The target is a DUF86 domain-containing protein.

Target sequence: MKKDDTVYLRHILDAIAQIELYLQGVSREHFLRTKLLQDGVVRQLEIIGEASRNLSDELRQRHPEVPWSQIISLRNRVIHAYFNVSVEIVWEIAQNDLPVLRSQIKSILTELAGS

Starting binder sequence: GKEEIAAELRALIDSDDPEKARQIVDLFKANGIHMAFLLFEIVTALASGDKSSEELVALFEDYYDENQ

Predicted complex (target, then binder):
Amino acid sequence: MKKDDTVYLRHILDAIAQIELYLQGVSREHFLRTKLLQDGVVRQLEIIGEASRNLSDELRQRHPEVPWSQIISLRNRVIHAYFNVSVEIVWEIAQNDLPVLRSQIKSILTELAGS
Amino acid sequence: GKEEIAAELRALIDSDDPEKARQIVDLFKANGIHMAFLLFEIVTALASGDKSSEELVALFEDYYDENQ
Repeated sequence: MKKDDTVYLRHILDAIAQIELYLQGVSREHFLRTKLLQDGVVRQLEIIGEASRNLSDELRQRHPEVPWSQIISLRNRVIHAYFNVSVEIVWEIAQNDLPVLRSQIKSILTELAGS
Repeated sequence: GKEEIAAELRALIDSDDPEKARQIVDLFKANGIHMAFLLFEIVTALASGDKSSEELVALFEDYYDENQ
């Protein structure tokens, strides 16, 4: 277990918390029409992907319940074509996938603290 | 099941329809596939052209096999 894993796991949680803050009180319609919110959330998703890439292979292999490959691919994604569809999917990530990821990352941190 | 969804996905990826990204989202939604991370990877890779249709279908198949 690499000692740096805890740092990157906390980076993931911090980025999720930042997205939750950006979207506090924000409706789907408001998000879809507001470029600043879209850009802010996409930036945080890229941070989550990069932090996940920096985790040790051992940690990722121990936790196959997390879709690491899909999450890592969030880094360096540029929304060009299919922009409207892509931002709709970003909203769905924030609403549906990030709460699950937050719970999974918290569970991993608890496991590491007890070992 | 998986084979039918994969065949429909491949057909959409290979089409020239400008609405194909929306159609892929609709396909997954109609089949109860809820992981938006996967949809985002497929749609953005489709837009950039950095993955073949075989690679994109494999991403779906790997997800499906692991989430049975």

All structures and effects on binding described here are predicted by computation, and none has been measured in an experiment.

The first variant, F37W+A45N, is predicted to bind more weakly than the starting design. Binder F37, in helix 3, sits among target P67, I71, L74, I93 and L98, and its backbone hydrogen-bonds to target D97. Tryptophan also reaches target Q70 and L101, but the backbone bonds from binder positions 36 and 37 to D97 disappear, suggesting that the larger ring unseats this end of the helix. Binder position 45 only grazes target R77 with either side chain, although its effect cannot be separated out.

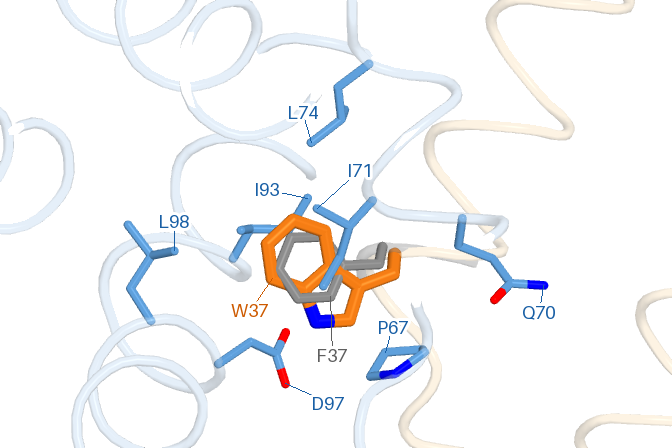
F37W among target P67, I71, L74, I93 and D97, with the old side chain gray, the new one orange and the target residues blue. The close-ups each come from a single predicted structure, whose polar contacts are dashed; the description keeps to bonds found in a majority of the models.

V25L, in helix 2 of the binder, underperforms the starting design in silico. Valine rests against target I89, whereas the longer leucine meets target V85 instead. Helix 3 is affected too: binder F40 and T44 lose their contacts with target R77, and binder A47 leaves target A81. Even an exchange between similar hydrophobic residues can apparently alter how a neighboring helix sits.

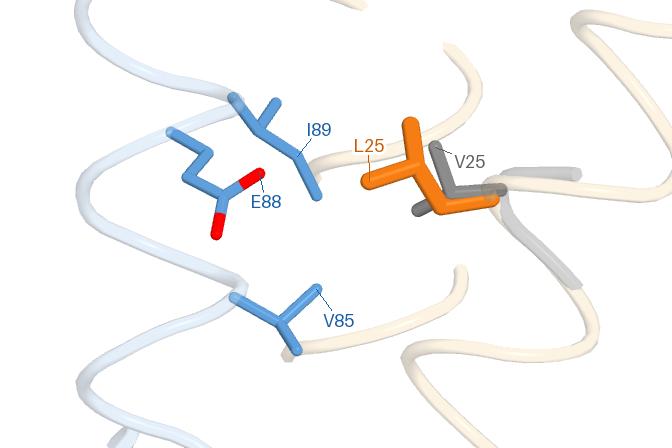
V25L beside target V85, E88 and I89.

The calculation favors E41Q+T44S, which becomes the best design so far. Both edits lie in binder helix 3. Glutamine keeps the glutamate's packing against target Q70 and S73 and adds a hydrogen bond to target S69, plausibly because an amide can donate as well as accept. At binder position 44, serine bonds to target N76 where threonine bonded to target R77. Nearby, binder F40 exchanges target R77 and I79 for V78. Neither edit can be credited alone, and both are carried forward.

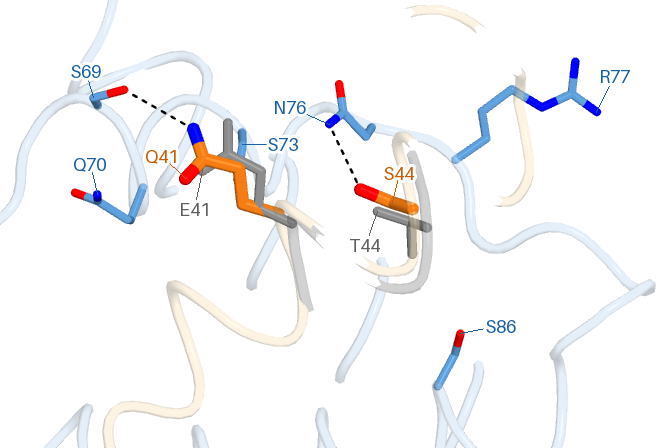
E41Q+T44S with target S69, Q70, S73, N76 and R77.

With K20L+K29M, the modelled interface deteriorates sharply. The two helix 2 lysines make only glancing contact, binder K20 with target Y82 and binder K29 with target E92, yet once both are hydrophobic the binder cannot be placed reliably. Losing positive charge near an acidic part of the target may contribute, but such slight contacts do not explain so large an effect.

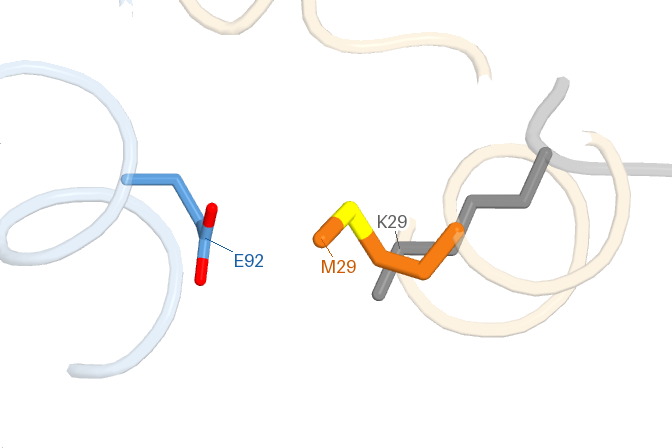
K29M near target E92.

E19D+K29R is predicted to bind more tightly than the best design so far and takes its place. Where binder K29 hardly reached target E92, arginine forms a salt bridge, for which its long side chain and broad guanidinium group are well suited. Binder Q41 also gains a hydrogen bond to target S73. Binder position 19, in a loop, has no lasting contact before or after, so K29R is the likelier cause, though it is not tested alone.

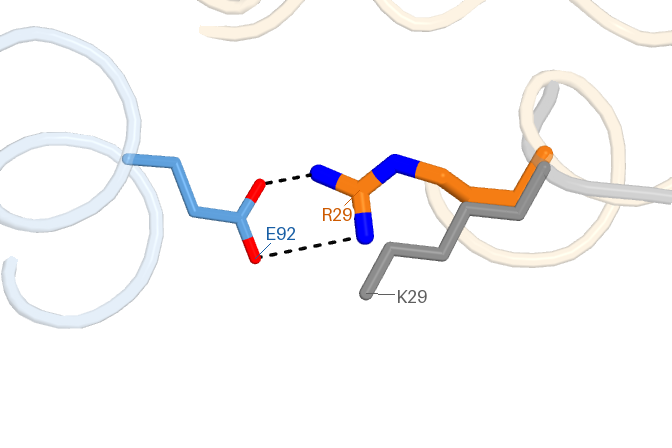
K29R and target E92.

A36R is predicted to be harmful. Binder A36, at the start of helix 3, lies against target E92 and I93 and bonds to target D97 through its backbone. Arginine makes a salt bridge with D97 and reaches target N96, but gives up the I93 contact, and the backbone bonds from both binder positions 36 and 37 are lost. The new charge pair seems a poor exchange for the close approach that alanine permits.

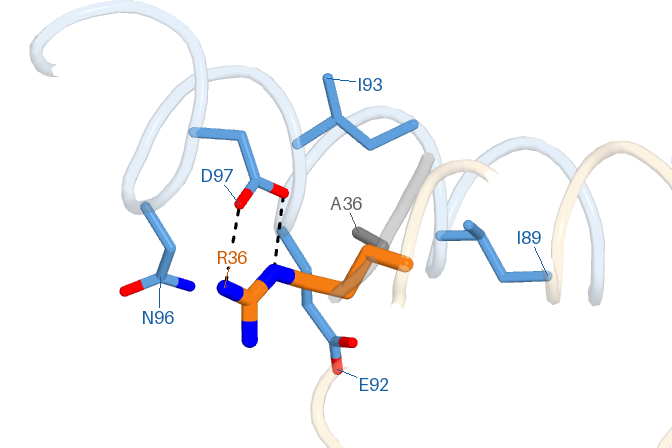
A36R with target E92, I93, N96 and D97.

The variant F37Y+L46I is disfavored by the calculation. Tyrosine leaves the hydrophobic pocket that binder F37 occupies and lies against target S73, N76, V78 and I79, with its backbone bonding to target S73 in place of D97. The cost of burying a hydroxyl among nonpolar side chains is a plausible reason. Farther along helix 3, binder I46 fails to keep the leucine's contact with target Y82, so both edits may contribute.

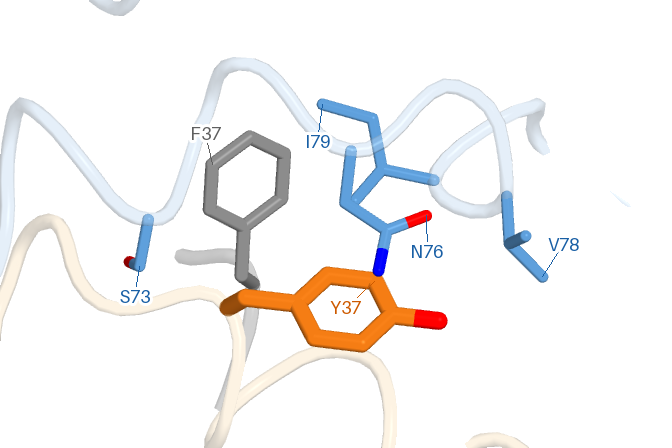
F37Y near target S73, N76, V78 and I79, with the old binder laid onto the new pose.

L38F outperforms the best design so far in silico and is carried forward. This helix 3 residue of the binder lies against target Q70 as either leucine or phenylalanine, while binder Q41 loses its hydrogen bond to target S73. The gain belongs to this single edit, but the contacts do not account for it. A flat ring may simply cover the glutamine side chain better.

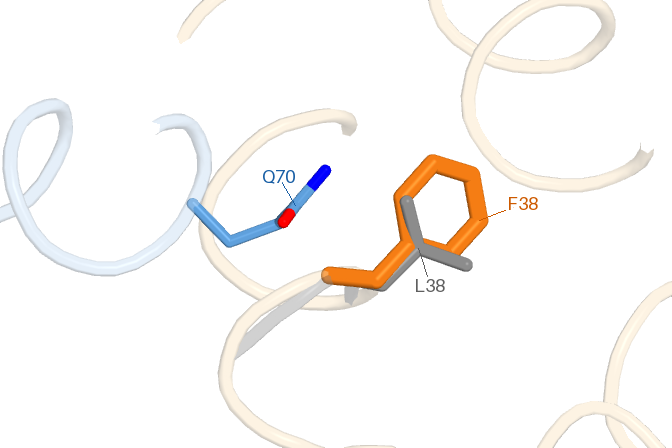
L38F against target Q70.

F38L+F40V is predicted to bind far more weakly, and no dependable arrangement of the complex emerges. The first edit undoes the preceding gain beside target Q70. The second shrinks binder F40, whose ring covers target L74, I89, V90 and I93. Earlier designs with L38 do have a defined interface, which points to F40V as the main problem: a short, branched valine probably cannot span this hydrophobic surface.

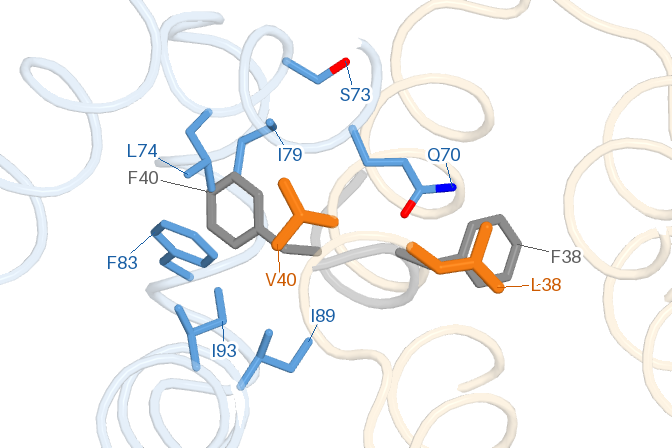
F38L+F40V with target Q70, L74, I89 and I93.

The calculation strongly disfavors A21S+R22T. In binder helix 2, A21 touches target Y82, while R22 lies along target V85 and forms a salt bridge with target E88. The short polar replacements merely brush V85, and binder L46 and A47 also lose hold of Y82. The penalty may reflect the missing charge pair, the loss of nonpolar packing around the tyrosine, or both.

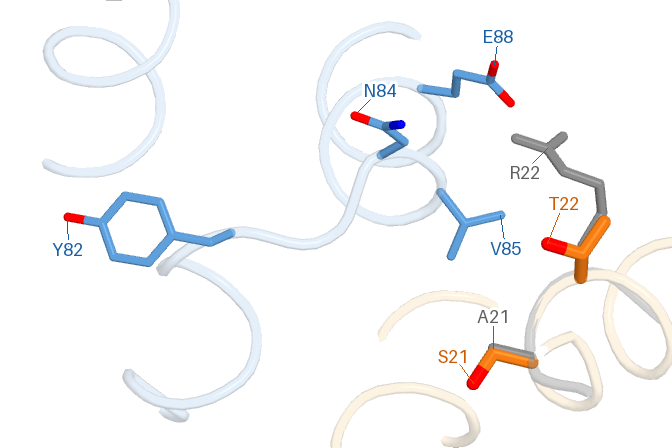
A21S+R22T beside target Y82, V85 and E88.

A21W+F37S underperforms by a wide margin in silico. Binder W21 meets target V85 and E88, whereas alanine met target Y82, and binder S37 abandons the hydrophobic pocket to hydrogen-bond with target S73. The whole binder shifts, breaking the salt bridge from its R29 to target E92 and drawing its M35 away from target P67 and Q70. A small polar residue is unlikely to anchor the pocket, and the bulk of tryptophan may add to the displacement.

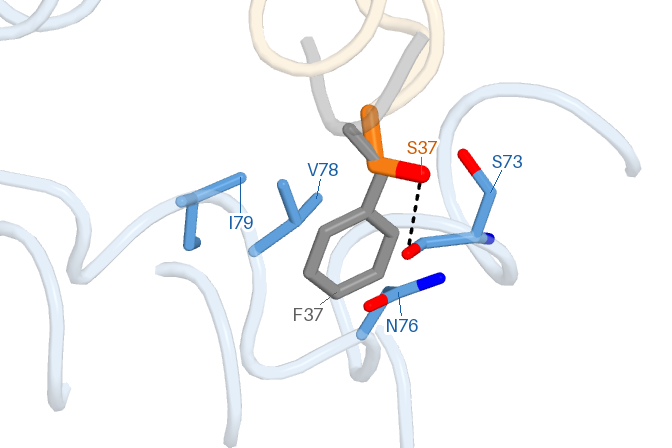
F37S near target S73, N76, V78 and I79, with the old binder superimposed on the new pose.

Weaker binding is predicted for R22W+F37A. Binder W22 still lies against target V85 and E88 but cannot form the arginine's salt bridge. Binder A37 keeps the backbone bond to target D97, yet its methyl group touches only target Q70 and leaves the pocket unfilled. Preserving that backbone bond thus appears insufficient when the ring and the charge are removed together.

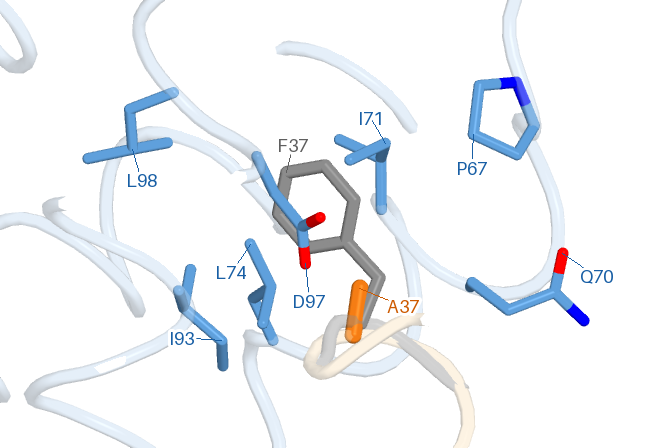
F37A among target P67, Q70, I71, L74, I93, D97 and L98.

The modelled interface deteriorates severely with A36L+L39V, leaving the binder without a reliable placement. Before these helix 3 edits, binder A36 fits against target E92 and I93, and binder L39 against target I89. Leucine may crowd position 36, consistent with the result for arginine, while valine shortens the reach of position 39 and is less suited to a helix. Without new contacts to inspect, these explanations cannot be distinguished.

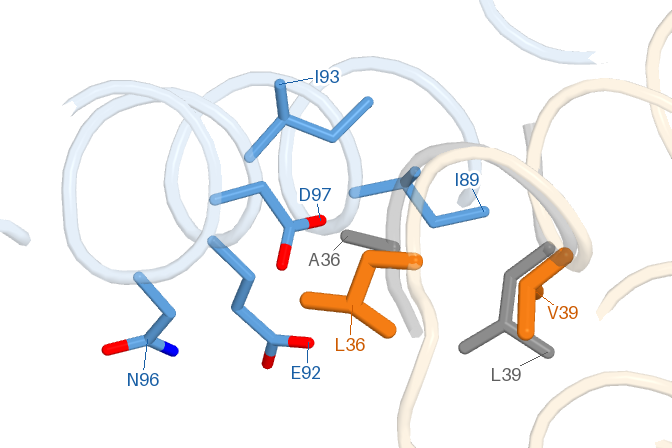
A36L+L39V with target I89, E92, I93 and D97.

F37M+L39I is predicted to be harmless but brings no clear gain, so the best design so far is unchanged. Binder M37 retains target I71, L74 and I93 and the backbone bond to target D97, although it no longer reaches target P67 or L98. Binder I39 touches target I89 as leucine does. A flexible nonpolar side chain can apparently stand in for the ring when the core of the pocket stays occupied.

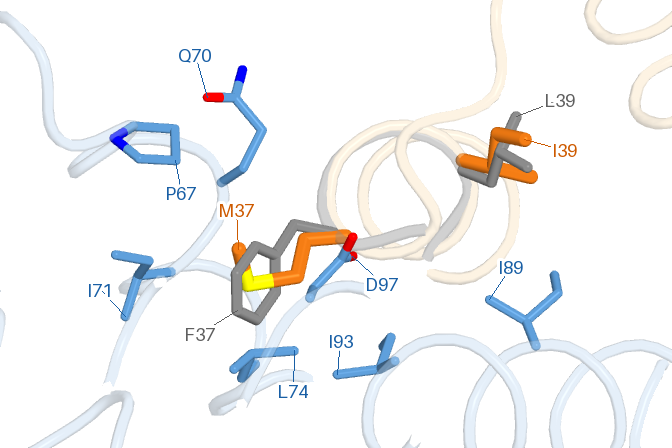
F37M+L39I beside target I71, L74, I89, I93 and D97.

In silico, F37Y+V43A underperforms the best design so far. Binder Y37 again settles outside the pocket, by target S73, N76 and V78. Binder V43, in helix 3, packed against target Y82 and I89, whereas alanine only skims the surface. The binder shifts, gaining a salt bridge from its R29 to target D97 but losing contacts made by its A21 and M35. Seeing tyrosine displaced alongside two different partner edits strengthens the inference that its hydroxyl is unwelcome in the pocket.

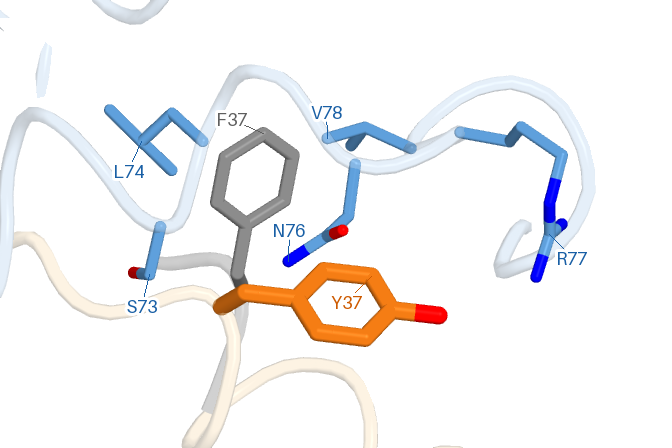
F37Y with target S73, N76 and V78, the old binder overlaid on the new pose.

The pair A21R+A36G is predicted to be harmful. Binder R21 contacts target F83 instead of Y82, and binder L46 loses Y82 as well. Binder G36 preserves the backbone bond to target D97 but lacks the methyl group that touched target E92 and I93, and glycine may also loosen the helix. Either edit could be responsible, the first by adding bulk and the second by removing it.

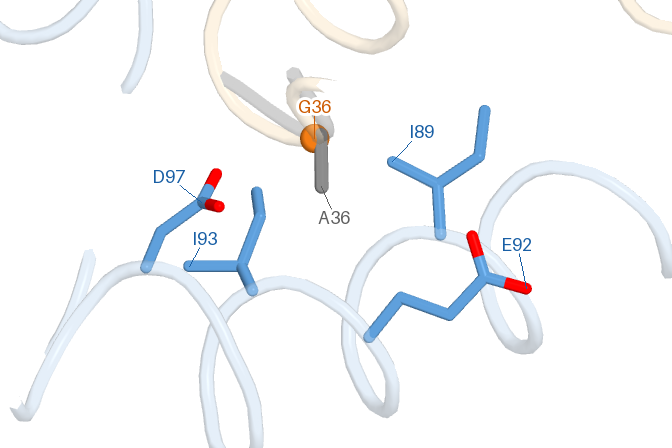
A36G near target I89, E92, I93 and D97.

L46M leaves predicted binding essentially unchanged and is not adopted. Methionine lies against target Y82 just as binder L46 does, suggesting that this helix 3 site accepts either nonpolar side chain because both reach the ring.

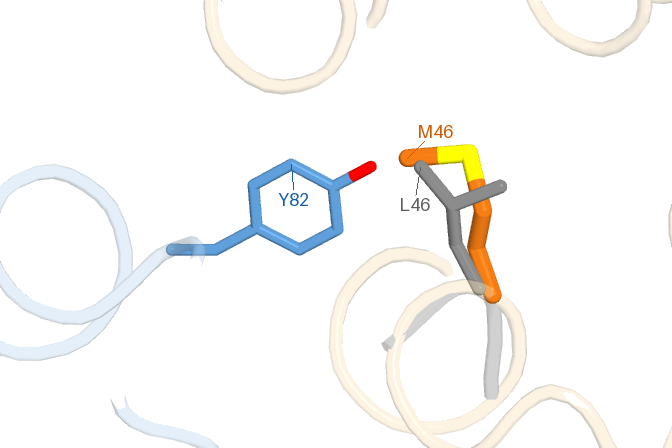
L46M against target Y82.

The best design overall carries E19D+K29R+L38F+E41Q+T44S. It is predicted to bind far more tightly than the starting design, and its interface is modelled with confidence.

Final binder sequence: GKEEIAAELRALIDSDDPDKARQIVDLFRANGIHMAFFLFQIVSALASGDKSSEELVALFEDYYDENQ

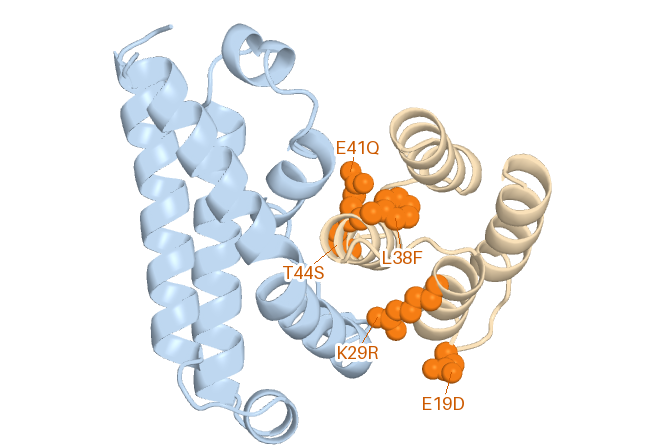
The final complex, with the target pale blue, the binder pale orange and the side chains that differ from the start shown as orange spheres.

Against this target, the predictions favor a binder with a hydrophobic center on helix 3. Binder position 37 suits phenylalanine, or apparently methionine, in the pocket lined by target I71, L74 and I93, while binder F40 covers the adjoining nonpolar surface. Alanine at binder position 36 appears to combine close packing with the backbone bonds from positions 36 and 37 to target D97. Leucine or isoleucine at binder position 39 and valine at 43 meet target I89. Target Y82 is surrounded by that valine, alanines at binder positions 21 and 47, and leucine or methionine at 46.

Around this center, the predictions favor arginines at binder positions 22 and 29, paired with target E88 and E92, and phenylalanine at binder position 38 against target Q70. Binder Q41, introduced together with S44, supplies hydrogen bonds to target S69 and Q70. Since most edits come in pairs, many of these individual preferences remain inferences. The calculation disfavors binders that put tryptophan, tyrosine or a small residue at 37, replace the alanines at 21 or 36, lengthen V25 to leucine, shrink the side chains at 39, 40 or 43, or remove the positive charges facing the target's glutamates.